The target is FliW, a flagellar assembly factor from bacteria of the family Alicyclobacillaceae. Its binding site is made largely of loops, with some strand residues, and mixes hydrophobic side chains with charged ones.

The target's sequence is: MLIHTTRFGNLEVGDQQVLTFPKGLPGFEDLKRYVMIELEEYQPFLFMQSLEDPDLTFILMDPYPYVSDYPNRDTIRKEAGWDTVETGHILVRVIATIARNGVITLNLLAPILIHTRNNTGEQVILHAFNHLSFRYPLVMTCLKESTEVQGSCSY

The starting design is a helical minibinder of 66 residues: SLSDPEKLKLYFKLIRQFRQAVREGDVERAEQIFDEFIRIFGDEFNHGEFKNYMRTKIQKLKAKQQ

In silico complex, binder last:
């Protein structure tokens, strides 16, 4: 299907790429349908584009390569009430915000869970883990090391 | 100062209020909520995806009223 987006212009996406959020996301409860957009030049970022609001794009990351001691998928599954979903069918993603100065912040307190078998998602607030930051800073140099390696994350 | 869970709760509240103001066509209220959002969350970061989202919605709303 052809979709219109403010960030990416016009995109053609397959119906199998559609994610449904039955509860929406907090703050966007009326927006239920999204598509994941993966662009190699923007790795490790993923984009979650609303199909109902062209102006709304979330930037997502896999937290596990970058955040030691983040709660594992089984722990998050149970906290979210997804007890009947096998852990191997759950993806955990966090919203990233990219600042002008190159600092990235991650919302570790409210991950997005994706059920890979039925393409549904939910954003869950980890109330039992209230020490987690919703603005966890990440240094951009650690993200750049895979292509033009400087040999250090301290940049 | 607010804890991170309290900040997150306020973050979602402001987004909901902003989106309601946009649905109502209330530019002045949308701008007031945007200014409050920037005051609370914008000092540490010059850009954010919700900051850009809010600015875009206000610009489009103003364009419709001309």

Every structure and outcome described here comes from a model's prediction, not from an experiment.

At the start, helix 1 of the binder sets L8 against the target's L109, I125 and F134, and F12 and I15 along the target's P26, G27 and F28. Further along, binder R16 and R19 form salt bridges with target E29 and D30. Helix 3 brings binder F50 and Y53 to target F28, and binder K57 to the acidic target pair D53 and D55. Each mutant is made from, and compared with, the best design so far, called the baseline.

How is the thermodynamic favourability of binding affected by F12->A + F41->Q? It is predicted to go down, so the baseline stays. In helix 1, alanine still touches target P26, as the phenylalanine does. In helix 2, Q41 gives up the ring's contact with target F134 and instead lies against target R135, with a backbone hydrogen bond. Binder D4 also loses its hydrogen bonds to target S133 and F134. Removing two aromatic rings probably buries less hydrophobic surface, though neither mutation can be blamed alone.

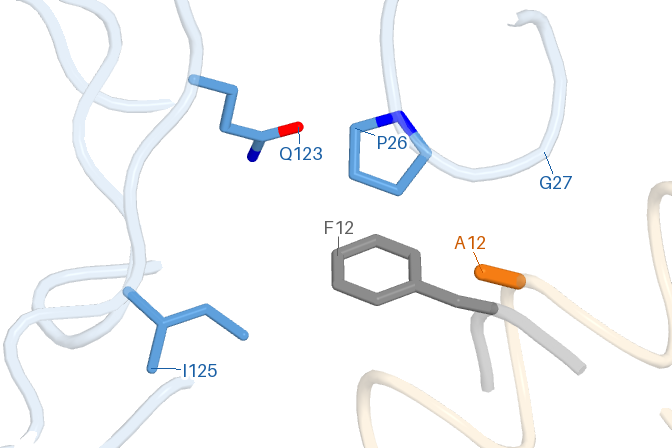
F12->A is shown near target P26, G27, Q123 and I125, with the old side chain gray, the new one orange and the target's residues blue. Here and below, any dashes link polar atoms that lie close in one sampled model; a bond that most other predictions lack is treated as absent in the text.

How does Y11->W + K57->Y rate as a modification to binding? Very harmful, by prediction. Binder W11 rests on target F134 just as Y11 does. In helix 3, Y57 touches target D53 and D55 and hydrogen-bonds to D53, but the lysine's salt bridges to both are gone. Binder K7 and F41 also lose touch with target F134, and binder R19 drops its hydrogen bond to target G27. A neutral ring may suit the acidic pair poorly, and the bulkier tryptophan may displace its neighbours.

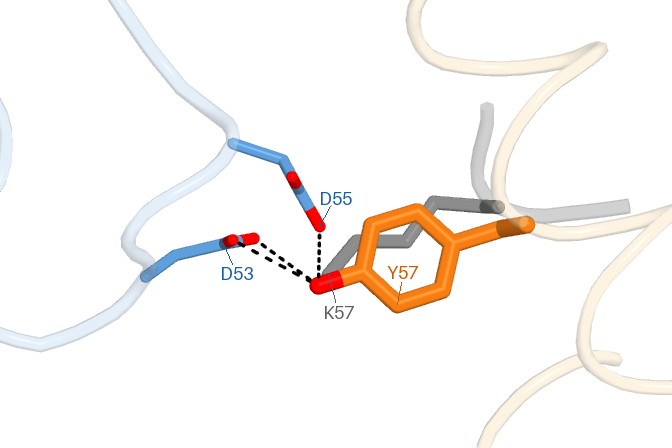
K57->Y is shown beside target D53 and D55.

How does R16->D change binding to the target? It erodes predicted binding. Binder R16 lies against target G27 and forms a salt bridge with target E29, whereas aspartate puts a negative charge next to that glutamate. Binder F50 also loses contact with target F58. Trading attraction for repulsion is the likely cause of the decline.

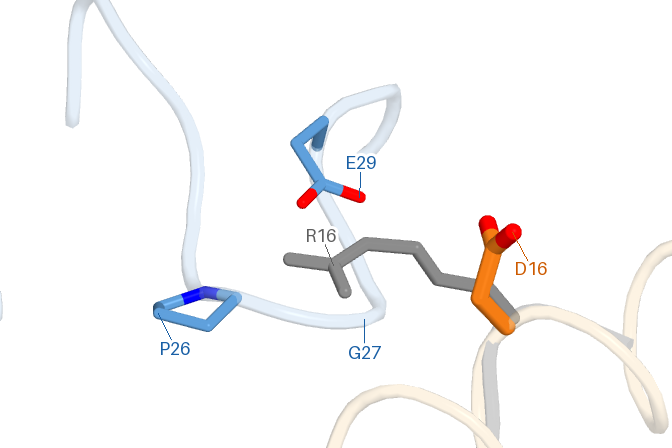
R16->D is shown with target P26, G27 and E29.

Is there any binding benefit from E49->G? No benefit and no harm are predicted, and the mutation is not kept. Binder E49, in helix 3, leans on target I59, while glycine makes no lasting contact. Elsewhere, binder R16 and F41 gain packing against target E29 and R135, respectively. A glutamate resting on a hydrophobic residue may contribute little to begin with.

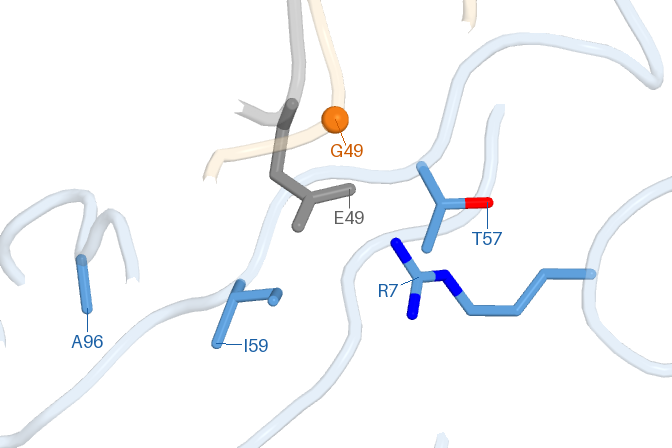
E49->G is shown with target R7, T57, I59 and A96.

What happens to the favourability of binding with R19->V + F45->P? It is predicted to fall sharply. In the baseline, binder R19 pairs with target D30, hydrogen-bonds to the backbone of G27 and touches F28 and L31, while F45, in a binder loop, rests on target R135. The mutant cannot be placed reliably on the target, so its contacts are unknown. Valine has neither the reach nor the charge of arginine, and proline may distort the loop; either could be responsible.

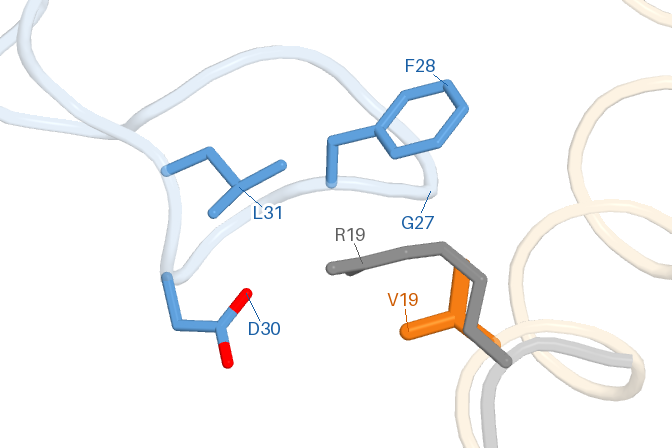
R19->V is shown with target G27, F28, D30 and L31.

How would you rate R16->N + Y53->R? It is most likely very harmful to binding, according to the prediction. Again the modelled complex is too uncertain to give new contacts. Asparagine cannot keep the salt bridge from binder R16 to target E29. Binder Y53, in helix 3, nestles against target F28, D55 and L56 and hydrogen-bonds to D53. Arginine might seem suited to those aspartates, but it may be a poor substitute for a ring against F28 and L56. The two effects cannot be separated.

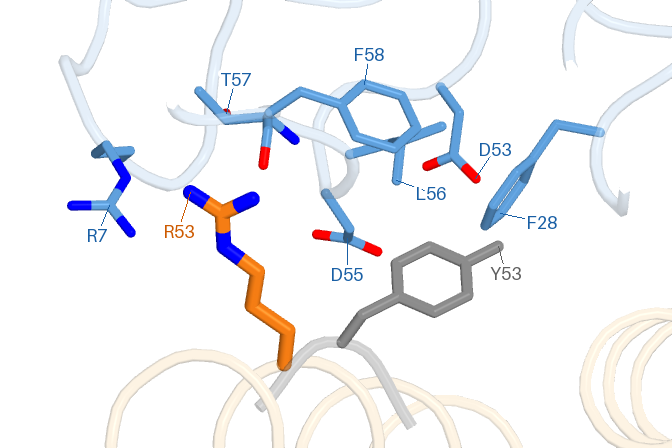
Y53->R, with the mutant laid onto the earlier design's pose, is shown among target residues including F28, D53, D55 and L56.

Briefly, what does H47->D + E49->A do to binding? It leaves predicted binding about as it is, and the baseline holds. Binder H47, in a loop, touches target A99, whereas D47 finds no regular partner. Binder A49 loses target I59 and only grazes T97. Together with the earlier glycine, this suggests that the side chain at position 49 is dispensable, and H47 appears to add little too.

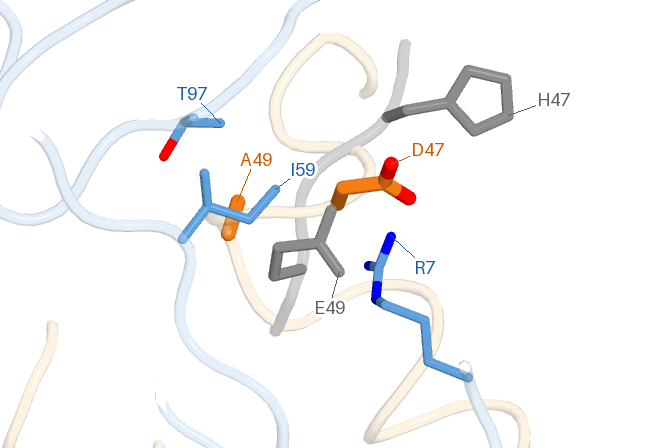
H47->D + E49->A is shown near target R7, I59 and T97, with the old binder laid onto the new pose.

Does binding gain anything from D4->N? Yes, there is a predicted benefit, and this mutant becomes the baseline. Binder D4, early in helix 1, touches target S133 and F134, hydrogen-bonding to the serine and to the phenylalanine's backbone. N4 instead hydrogen-bonds to the backbone of target L132. Binder R16 gains packing against target E29, while binder Y11 leaves target F134. An amide can donate a hydrogen bond where a carboxylate cannot, which may account for the new partner, but the contacts do not clearly explain the gain.

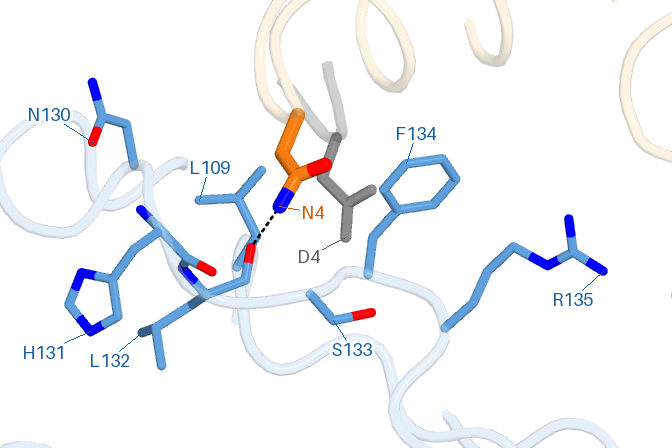
D4->N is shown among target residues including L132, S133 and F134.

How does the favourability of binding respond to K60->R? It is essentially unaffected in the prediction, so lysine stays. Either side chain reaches from helix 3 to form a salt bridge with target D55, which suggests that either positive group will serve. Binder H47 loses contact with target A99 and R100, and binder T56 with target D55, at no evident cost.

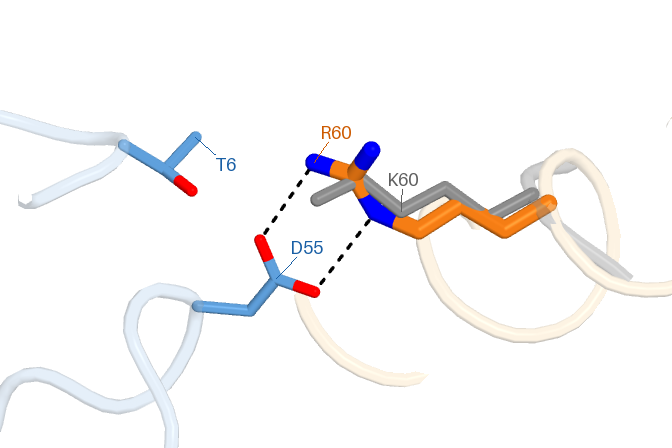
K60->R is shown with target T6 and D55.

How does R23->A rate as a change to binding? Neutral, most likely, on this prediction, and it is not carried forward. Binder R23, in helix 1, only brushes target D30, and alanine has no stable contact. Binder H47 also parts from target R100. An arginine that merely sits near an acid, without a salt bridge, seems to be worth little.

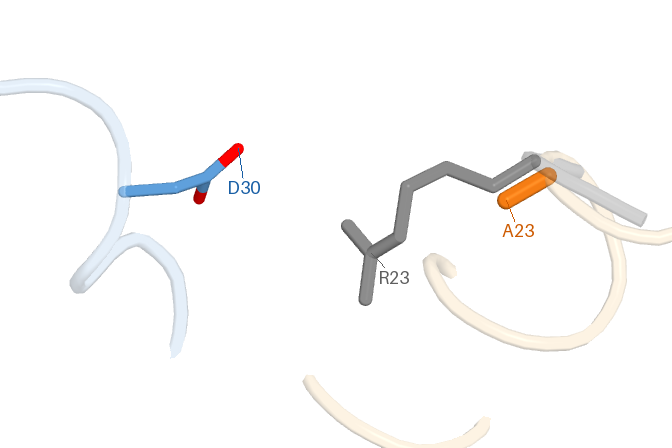
R23->A is shown beside target D30.

In short, how does L8->I + I15->V alter binding? It is expected to weaken it. Binder L8 touches target L109, I125 and F134, but isoleucine reaches only L109. Binder V15 keeps the contacts of I15 with target G27 and F28. This points toward position 8, where a side chain of equal size but different branching may fit less well, although the smaller valine could share the blame.

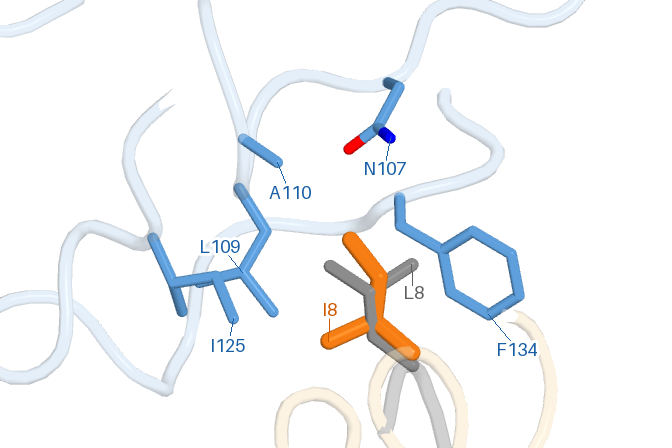
L8->I is shown with target N107, L109, A110, I125 and F134.

Is there any binding benefit from R16->D, now that the baseline carries N4? None: it is a predicted liability. Binder R16 again gives up its packing against the target's loop and its salt bridge with E29, leaving two negative charges close together. The same result in two backgrounds strengthens the inference that an acid is unwelcome here.

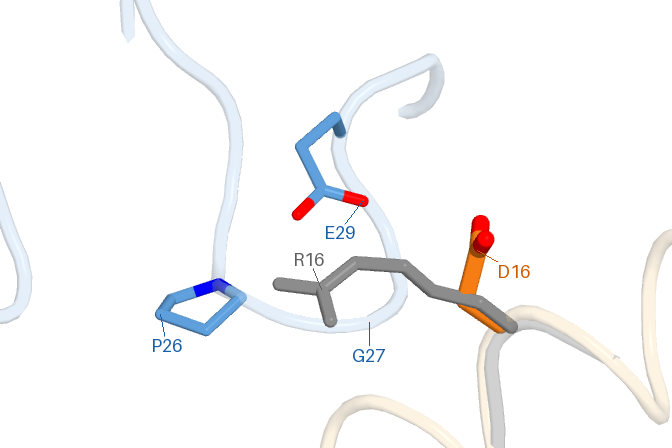
R16->D is shown next to target P26, G27 and E29.

How is the thermodynamic favourability of binding affected by L8->A + F41->Y? It goes down steeply in the prediction. Binder A8 keeps target F134 but loses L109 and I125. In this baseline, binder F41 rests on target F134 and has a backbone hydrogen bond with R135; tyrosine only skims the two. Binder Y11 gains contact with target F134 as binder K7 loses it, and binder H47 leaves target A99. Alanine probably leaves the hydrophobic patch underfilled, and the added hydroxyl at position 41 may compound the loss.

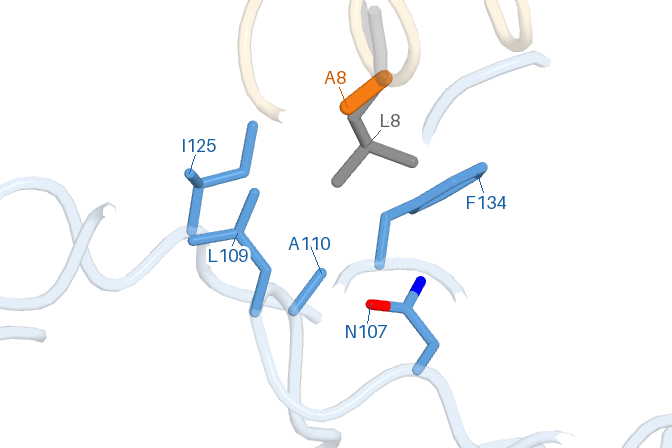
L8->A is shown with target N107, L109, A110, I125 and F134.

What rating does F12->Y + F45->Y earn? Its predicted effect on binding is about neutral, so the baseline is unchanged. Binder F12 here touches target P26 and I125; tyrosine keeps P26 and hydrogen-bonds to target N107 and Q123. Binder position 45 shifts from target F134 and R135 to V103 and T105, with a backbone hydrogen bond to T105, and binder E44 loses its salt bridge with target R135. The gains and losses may cancel, particularly as polar groups must shed water to form new hydrogen bonds.

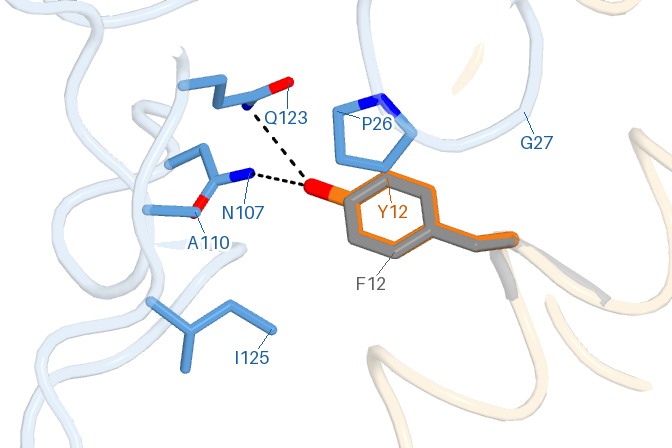
F12->Y is shown among target residues including P26, N107, Q123 and I125.

Put simply, how does N4->E + F50->M change binding? It boosts predicted binding, and both mutations enter the baseline. Binder E4 trades the hydrogen bond to target L132 for the packing and hydrogen bonds that the original aspartate makes with S133 and F134. In helix 3, M50 keeps target F28 but loses F58. Binder Y11 returns to target F134, and binder H47 leaves target A99. The longer glutamate may reach its partners more comfortably, or flexible methionine may settle better against F28, but neither mutation is tested alone.

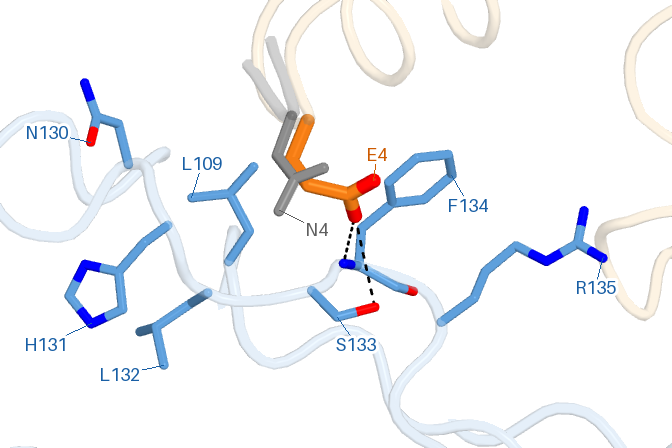
N4->E is shown among target residues including L132, S133 and F134.

Does L8->Y + R16->H bring any binding benefit? No, it is modelled as a liability. Binder Y8 keeps the leucine's partners, adds target A110 and hydrogen-bonds to target N107 and Q123. Binder H16, however, hardly reaches target G27 and E29, and the salt bridge disappears. That loss fits the other results at position 16, but tyrosine may carry its own cost despite the added contacts.

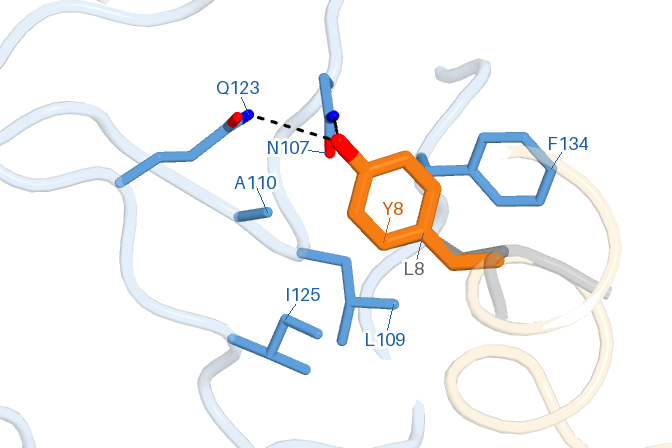
L8->Y is shown with target N107, L109, A110, Q123, I125 and F134.

What does K51->E do to the favourability of binding? It is predicted to stay about the same, so the mutation is left out. Binder K51, in helix 3, has no consistent target partner, while glutamate forms a salt bridge with target R100. Such a pair may gain little if it remains exposed to water.

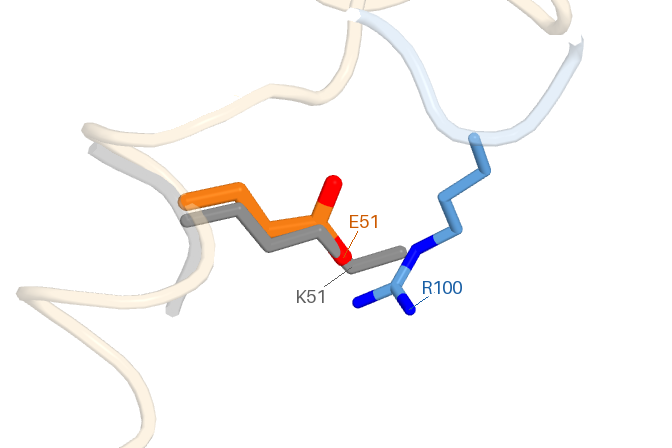
K51->E is shown beside target R100.

The best design overall is the N4->E + F50->M mutant, which differs from the start by D4->E + F50->M. It is predicted to bind far better than the starting design, and its interface is modelled with confidence.

Its sequence is: SLSEPEKLKLYFKLIRQFRQAVREGDVERAEQIFDEFIRIFGDEFNHGEMKNYMRTKIQKLKAKQQ

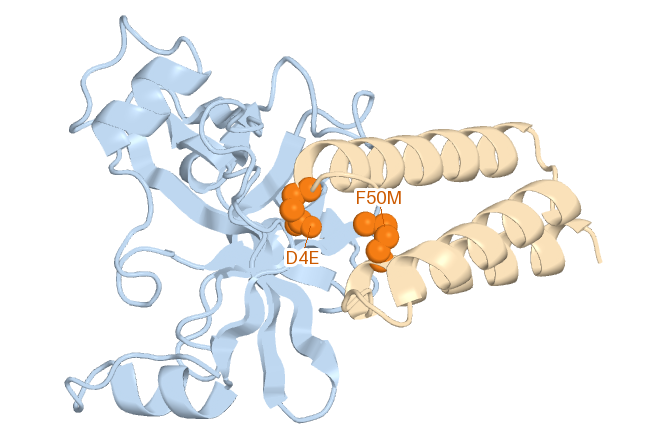
The whole final complex is shown with the target pale blue, the binder pale orange and the side chains changed by D4->E + F50->M as orange spheres.

Against FliW, the predictions favour a binder that covers the hydrophobic surfaces and meets the acidic loops with positive charge. The clearest case is binder R16 opposite target E29. Paired mutations suggest also keeping binder R19 by target D30, K57 by the target's D53 and D55, and Y53 against the target's F28 and L56. With the same caution, they favour leucine at binder position 8 for the target's L109, I125 and F134, phenylalanine at position 41 and an aromatic ring at position 12. At binder position 4, asparagine is favoured over aspartate, and glutamate together with methionine at position 50 does better still.

Binder positions 23, 47, 49 and 51 tolerate the changes tried, and position 60 accepts lysine or arginine. The predictions argue against an acid at position 16 and, less directly, against shrinking or rebranching L8, stripping the rings from positions 12, 41 and 53, removing the charge at 19 or 57, or putting proline at 45.